A binder for this site on a bacterial DUF1007 domain-containing protein has to solve two chemical problems at once. The surface offers greasy isoleucine, methionine and aromatic side chains to cover, but acids and bases lie among them, and burying a charge without a partner is costly.

The target sequence: MLKKITFLSLLLSLFIAPISYAHFHYEINSTATLQANKKNQLTGVAMSWVYNEEVSGIMLRAGRPLNALAKDIMKDLLALDYFTRLEFNGKKVLTKKVSQYSLEKITQNKQNLLKLNLVLPLKSPLYLQGNNTLRIIHTDAGASATLFYRNSNHLILGKFASFCTPKVKAIKGFENGEAPEIVNINCTAK

The starting design, a three-helix minibinder of 63 residues: DEEREEYRRARENFPFMLYALPEEERERYERELSFLSDEEAYEAFFRRFYRRFEEVVARRRRR

Predicted complex (target, then binder):
């Protein structure tokens, strides 16, 4: 038994039925930046999601203003918790609705791509310094979208870099190209 | 050849094409998709959807 859940994480506000005969799979290249306040507490995770050439081309071809398109995408993402779960020392970190986002056209390798920028705020700031681990987990319940950091260079720690180290690891047991990644940000006292 | 490849790419990225449509129309297509039972039904559905998508894109280019 394999439930082929139709990809609806960017498109549908309603629960979708599995469609085993229509399989959609999308890769999204992600970069994350930890945001800090003046007290060196973590306040949010700013992310840039770059869609591949095929997806970007289709969205651009639709001919809608990018801000209108972004609103529809963000409405769908809200219903799916932005594909993002944060854990601090094994406990879920509460987050708030994204209010800072944009969708822009960029050029990479002579291709026009769409980049979605969003800032996922924490409900309460966190002190990362000390023997602590922050985890970032991206999952799409529909199993259509996979977010990749590829390596730790795409985790920008800023002020936290002096006492935290990022590590990106693919989850075992998944098919190639569909394995989600876990980001561990491991911190020390100094 | 070029049209065939464009149709193939569109079919593979169907969920993102839904963003071309107004929300109410997207929801109707999403509901119809949820009732499909086989590949033949999906192909017929997608051909009808693809014509609608092309109409919307063309109208926007003309204003």
């Amino acid at each position: 038994m394999l439930k082929k859940i139709t990809f609806l994480s960017l498109l549908l506000s309603l629960f979708i039925a599995p469609i085993s005969y229509a399989h959609f799979h999308y890769e999204i290249n992600s970069t994350a930046t930890l945001q800090a306040n003046k007290k060196n507490q973590l306040t949010g995770v700013a992310m840039s999601w770059v869609y591949n050439e095929e997806v970007s081309g289709i969205m651009l071809r639709a001919g809608r203003p990018l801000n209108a398109l972004a609103k529809d995408i963000m409405k769908d993402l809200l219903a799916l918790d932005y594909f993002t779960r944060l854990e601090f020392n094994g406990k879920k970190v509460l987050t708030k609705k994204v209010s800072q986002y944009s969708l822009e056209k960029i050029t990479q390798n002579k291709q026009n791509l769409l980049k979605l920028n969003l800032v996922l705020p924490l409900k309460s700031p966190l002190y990362l310094q000390g023997n602590n681990t922050l985890r970032i987990i991206h999952t799409d319940a529909g199993a259509s979208a996979t977010l990749f950091y590829r390596n730790s260079n795409h985790l920008i720690l800023g002020k936290f870099a002096s006492f935290c180290t990022p590590k990106v690891k693919a989850i075992k047991g998944f098919e190639n190209g569909e394995a989600p990644e876990i980001v561990n940000i491991n911190c020390t006292a100094k | 050849d070029e049209e065939r490849e464009e149709y193939r790419r569109a079919r593979e990225n169907f969920p993102f094409m839904l963003y071309a449509l107004p929300e109410e129309e997207r929801e109707r297509y999403e509901r119809e998709l949820s009732f499909l039972s086989d590949e033949e039904a999906y192909e017929a559905f997608f051909r009808r959807f693809y014509r609608r998508f092309e109409e919307v894109v063309a109208r926007r280019r003309r204003r």

Every structure and outcome here is computed by a predictive model, and none is measured.

At the outset, the binder's first helix lays Phe16, Met17 and Tyr19 across the nonpolar patch. Its second helix faces the target's Asp72 and Lys75, and its third runs past the target's Arg61 to Arg64. Each candidate is made from the current lead and compared with it.

## Candidate 1: Tyr50

Does phenylalanine in place of the binder's Tyr50 weaken the interaction? No, it is predicted to tighten, and this becomes the current lead.

Tyr50, in the third helix, only grazes the target's Arg61, and phenylalanine makes no lasting contact. The binder resettles, losing contacts with the target's Arg61, Phe24 and Ala22 elsewhere. None of this explains why removing a hydroxyl helps.

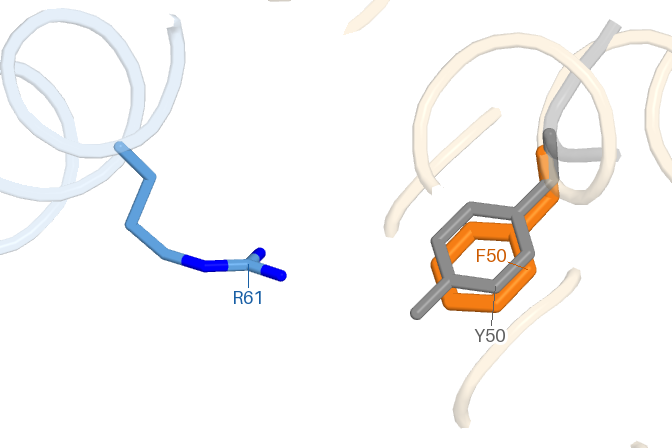
Phenylalanine (orange, new) in place of the binder's Tyr50 (gray, old), with the target's Arg61 in blue. These views use one predicted model apiece and draw its polar contacts as dashes; the text goes by what most predictions agree on, which may be fewer bonds.

## Candidate 2: Pro15

Would arginine in place of the binder's Pro15 be expected to raise or lower binding? Raise it, most likely, and the change is kept.

In the current lead, this first-helix proline has no regular partner on the target. Arginine is long and positively charged, and it reaches the target's Asp76 to form a salt bridge, a plausible source of the gain.

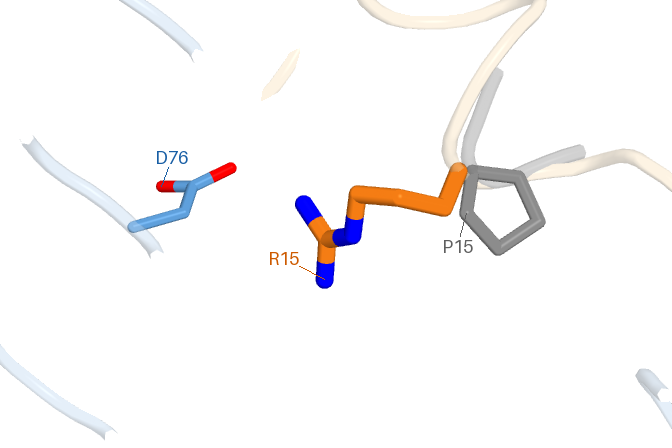
Arginine in place of the binder's Pro15, with the target's Asp76.

## Candidate 3: Asp38

Would you expect serine in place of the binder's Asp38 to destabilise the complex? Yes, the model suggests so, and the change is dropped.

Neither side chain at this loop position engages the target, so the contacts offer no explanation. Aspartate often steadies the start of a helix, though serine can do that too.

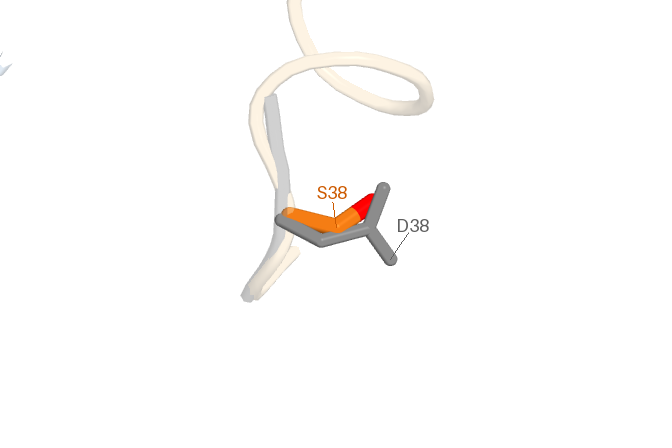
Serine in place of the binder's Asp38, with the old binder overlaid on the new pose and no target residue close enough to draw.

## Candidate 4: Phe14

Does leucine in place of the binder's Phe14 loosen the interaction? Yes, the predicted loss is large.

In the current lead, this first-helix ring is back against the target's Phe24. Leucine loses that contact and the binder moves. Although also hydrophobic, it probably cannot stand in for a broad, flat aromatic surface, so Phe14 stays.

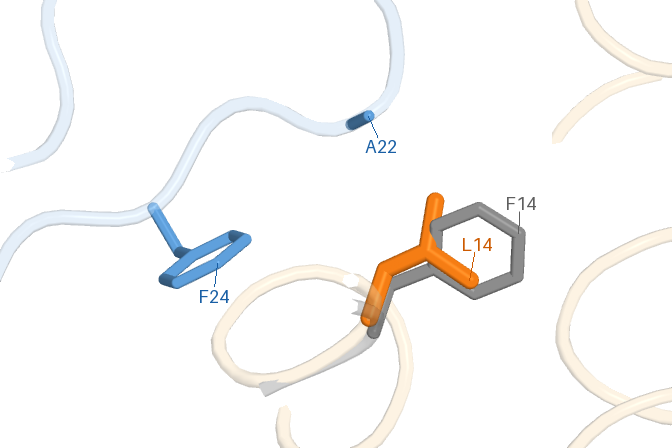
Leucine in place of the binder's Phe14, with the target's Ala22 and Phe24.

## Candidate 5: Leu33

Would methionine in place of the binder's Leu33 raise or lower expected binding? Lower it sharply, and the change is discarded.

Leu33, in the second helix, has no consistent target contact in the current lead. With methionine, the model cannot place the binder with any confidence. The branched leucine may support the binder's own fold, but the contacts cannot tell us.

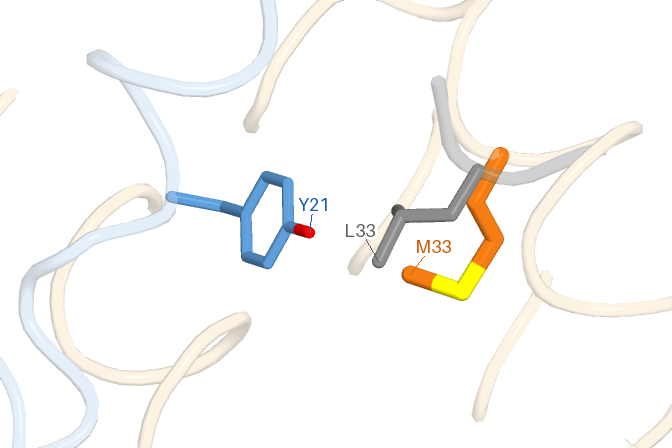
Methionine in place of the binder's Leu33, overlaid on the earlier design's pose, with the target's Tyr21.

## Candidate 6: Glu54

Is leucine in place of the binder's Glu54 likely to destabilise the complex? Yes, the modelled complex is less stable, so glutamate stays.

From the third helix, the binder's Glu54 forms a salt bridge with the target's Arg61. Leucine merely brushes that arginine and has no charge to offer it, which probably accounts for the loss.

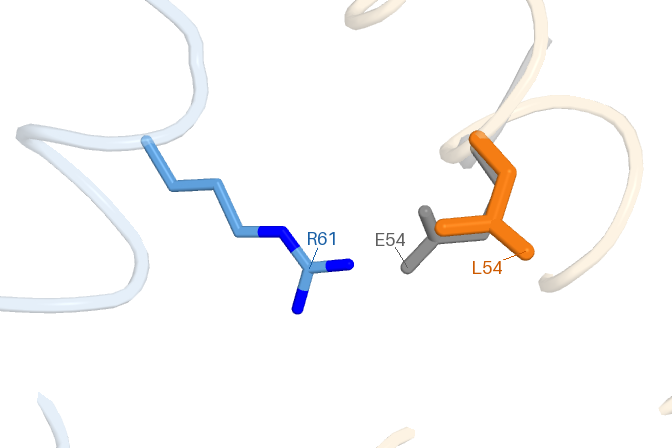
Leucine in place of the binder's Glu54, with the target's Arg61.

## Candidate 7: Phe46

Does tryptophan in place of the binder's Phe46 weaken the interaction? Yes, according to the prediction, and it is set aside.

Phe46, in the third helix, also leans on the target's Phe24. With tryptophan, the binder repositions and that contact disappears. The larger ring system may not fit the space that phenylalanine occupies.

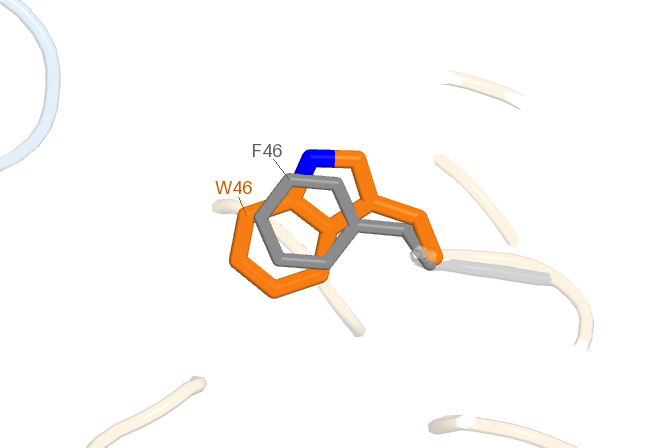
Tryptophan in place of the binder's Phe46, with the old binder overlaid on the new pose and no target residue close enough to draw.

## Candidate 8: Tyr19

Should tryptophan in place of the binder's Tyr19 raise or lower binding? Lower it, the model predicts, so tyrosine remains.

Tyr19 nestles against the target's Leu69, Asp72, Ile73 and Asp76, hydrogen bonding to Asp76 and making a backbone hydrogen bond with Arg64. Tryptophan keeps those bonds, but trades the target's Asp72 for Met59 as the binder adjusts. With so much preserved, a poorer fit of shape is a reasonable guess.

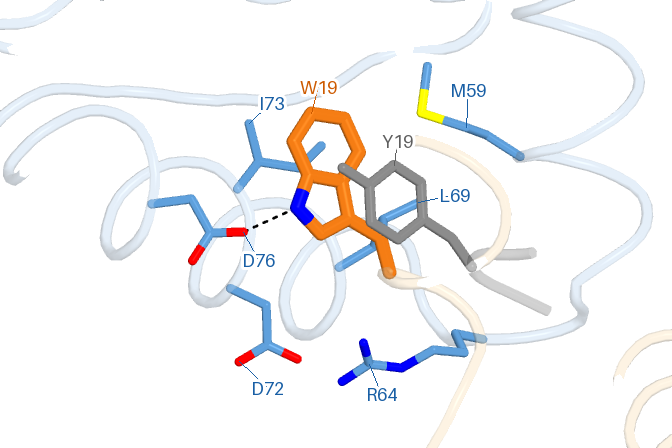
Tryptophan in place of the binder's Tyr19, with the target's Met59, Arg64, Leu69, Asp72, Ile73 and Asp76.

## Candidate 9: Arg60

Would alanine in place of the binder's Arg60 destabilise the complex? Yes, and severely in the prediction, so the change is rejected.

Near the end of the third helix, Arg60 hydrogen bonds to the backbone of the target's Ala62 and lies along Gly63 and Arg64. Alanine is too short to do either. The binder shifts and its Ala20 also leaves the target's Ala62, suggesting that the arginine anchors this edge.

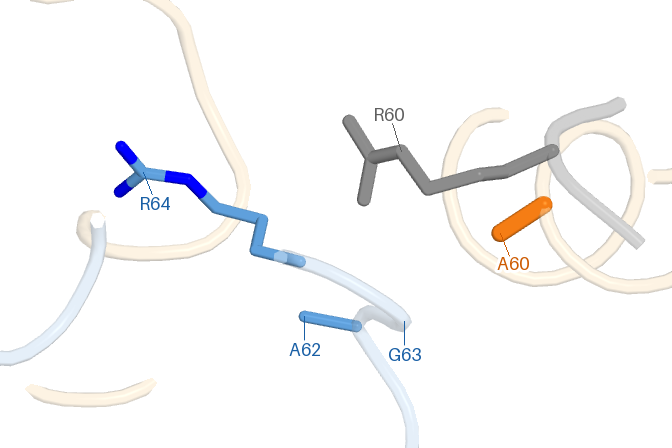
Alanine in place of the binder's Arg60, with the target's Ala62, Gly63 and Arg64.

## Candidate 10: Glu30

Does arginine in place of the binder's Glu30 weaken the interaction? No, the modelled interaction tightens, giving a new lead.

This second-helix glutamate has no stable target contact, whereas arginine forms a salt bridge with the target's Asp76. The binder also reseats, and its Glu12 and Asn13 gain hydrogen bonds to the target's Tyr26. Both the charge match and the new seating may contribute.

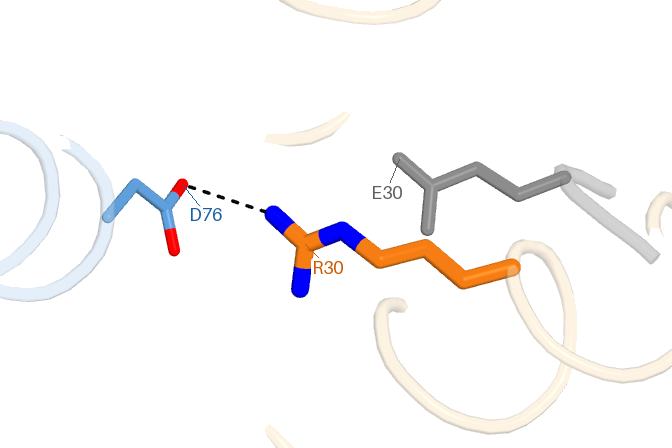
Arginine in place of the binder's Glu30, with the target's Asp76.

## Candidate 11: Arg15 and Tyr42

Would proline in place of the binder's Arg15, together with lysine in place of its Tyr42, raise or lower binding? Neither; predicted binding is about the same, and the current lead stands.

Arg15 by now rests on the target's Phe83 and pairs with Asp140, while proline touches Phe24 instead. In the third helix, Tyr42 skims the target's Pro18, and lysine skims Tyr21. The binder moves and loses its hydrogen bonds to the target's Tyr26. The changes may offset each other, or Arg15 may matter less with Arg30 present.

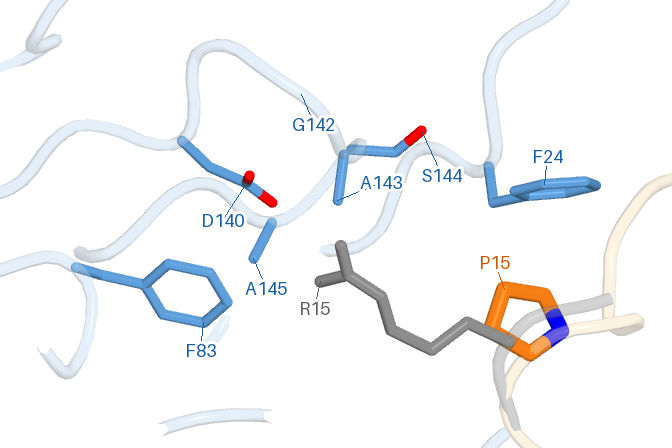
Proline in place of the binder's Arg15, with target residues including Phe24, Phe83, Asp140 and Ser144.

## Candidate 12: Asn13

Would you expect tyrosine in place of the binder's Asn13 to destabilise the complex? No, computed stability hardly changes, and asparagine is retained.

In the first helix, Asn13 hydrogen bonds to the target's Tyr26 and Glu54 and touches Ile58. Tyrosine instead covers the target's Glu54, Val55 and Ile58, and the shifted binder loses its Glu12 bond to Tyr26. Broader packing seems to repay the lost hydrogen bonds.

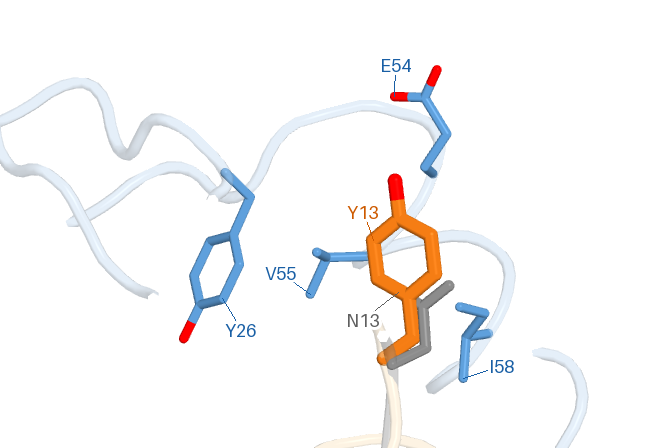
Tyrosine in place of the binder's Asn13, with the target's Tyr26, Glu54, Val55 and Ile58.

## Candidate 13: Asn13 and Met17

Do methionine in place of the binder's Asn13 and glutamate in place of its Met17 weaken the interaction? Yes, drastically in the model, and neither is kept.

Met13 lies against the target's Tyr26, Glu54, Val55 and Ile58 without asparagine's hydrogen bonds. Glu17 still meets the target's Ile58, but now sets a charge against a greasy side chain. As the binder shifts, its Glu12, Phe53 and Val57 lose contacts too. The glutamate is chemically suspect, though the paired changes cannot be separated.

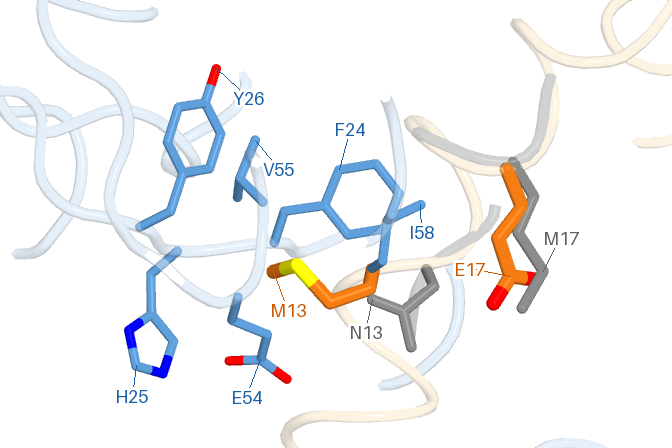
Methionine and glutamate in place of the binder's Asn13 and Met17, with the old binder overlaid on the new pose and target residues including Tyr26, Glu54, Val55 and Ile58.

## Candidate 14: Glu54

Would methionine in place of the binder's Glu54 be expected to raise or lower binding? Lower it greatly, so the current lead is unchanged.

The salt bridge to the target's Arg61 vanishes and the binder moves. It picks up the target's Lys4 and more of Lys75, but its Asn13, Arg15 and Phe16 all lose contacts. Together with the leucine result, this suggests that the position needs its negative charge.

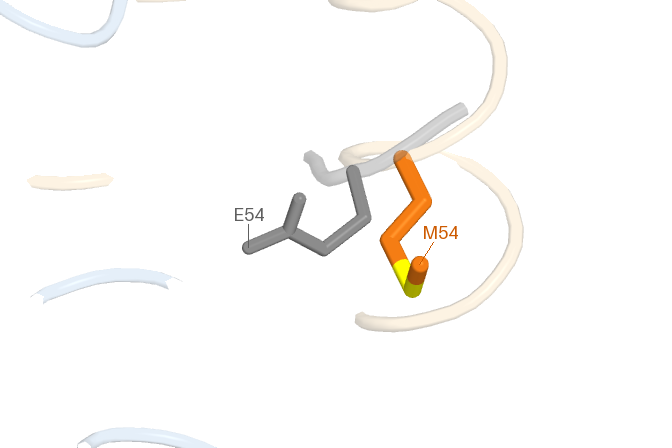
Methionine in place of the binder's Glu54, with the old binder overlaid on the new pose and no target residue close enough to draw.

## Candidate 15: Arg8 and Phe16

Would leucine in place of the binder's Arg8, with tyrosine in place of its Phe16, destabilise the complex? No, it is predicted to be stabilised, and both changes carry forward.

Position 8 stays clear of the target either way. Tyr16 keeps phenylalanine's contacts with the target's Tyr51, Val55 and Met59 and adds a hydrogen bond to the backbone of Ser144, which the binder's Arg15 now touches too. The binder's positions 13 and 16 both let go of the target's Tyr26. The new hydroxyl is an appealing explanation, but neither change is tested alone.

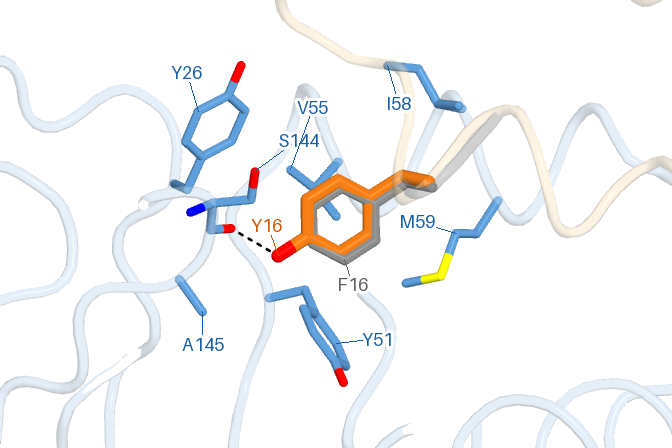
Tyrosine in place of the binder's Phe16, with target residues including Tyr26, Tyr51, Val55, Met59 and Ser144.

## Candidate 16: Glu12

Does arginine in place of the binder's Glu12 weaken the interaction? No, the prediction is essentially unaffected, and the change is not adopted.

In the first helix, Glu12 makes a backbone hydrogen bond with the target's Tyr26. Arginine instead touches the target's Phe24 and forms a salt bridge with its Glu54. Meanwhile the binder's Arg15 and Tyr16 lose the target's Ser144, so gains and losses may cancel.

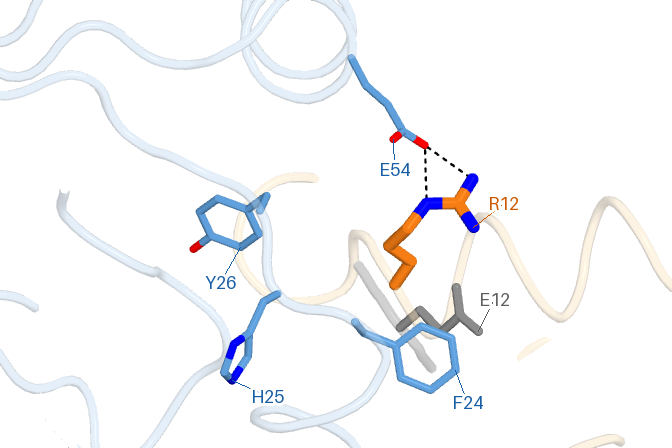
Arginine in place of the binder's Glu12, with the target's Phe24, His25, Tyr26 and Glu54.

## What the target wants

The best design is candidate 15, carrying Leu8, Arg15, Tyr16, Arg30 and Phe50. Its interface is modelled with confidence, and its predicted binding is far better than the starting design's.

Its sequence: DEEREEYLRARENFRYMLYALPEEERERYRRELSFLSDEEAYEAFFRRFFRRFEEVVARRRRR

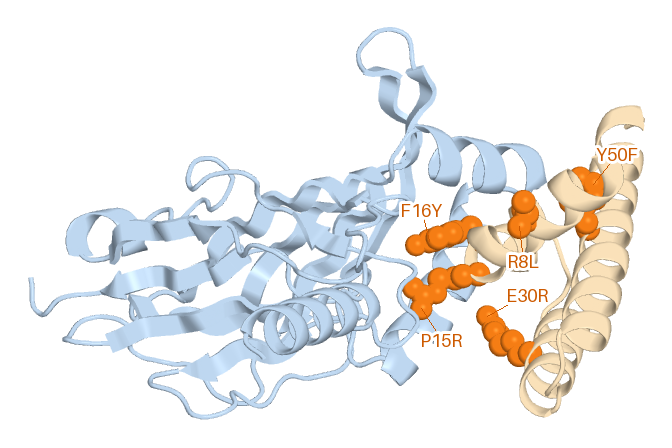
The whole final complex, with the target in pale blue, the binder in pale orange and side chains that differ from the start as orange spheres.

The predictions favor a hydrophobic centre supplied by the binder's first helix. Tyr16 covers the target's Tyr51, Val55 and Met59, Met17 meets Ile58, and Tyr19 covers Leu69 and Ile73. Both tyrosines also find hydrogen-bond partners, the target's Ser144 and Asp76 respectively.

Around that centre, they favor matched charges: binder Arg30 for the target's Asp76, binder Glu54 for the target's Arg61 and, less decisively, binder Arg15 for the target's Asp140. The binder's Glu23 and Arg26 pair with the target's Lys75 and Asp72, though neither is varied. Binder position 60 appears to need a long hydrogen-bond donor that reaches the backbone of the target's Ala62, while positions 12 and 13 allow some latitude.

On the binder, the predictions argue against tryptophan at 19 or 46, a nonpolar residue at 54, alanine at 60 and, tentatively, an acid at 17. They also favor keeping Phe14, Leu33 and Asp38, even though none is a regular contact in the final complex.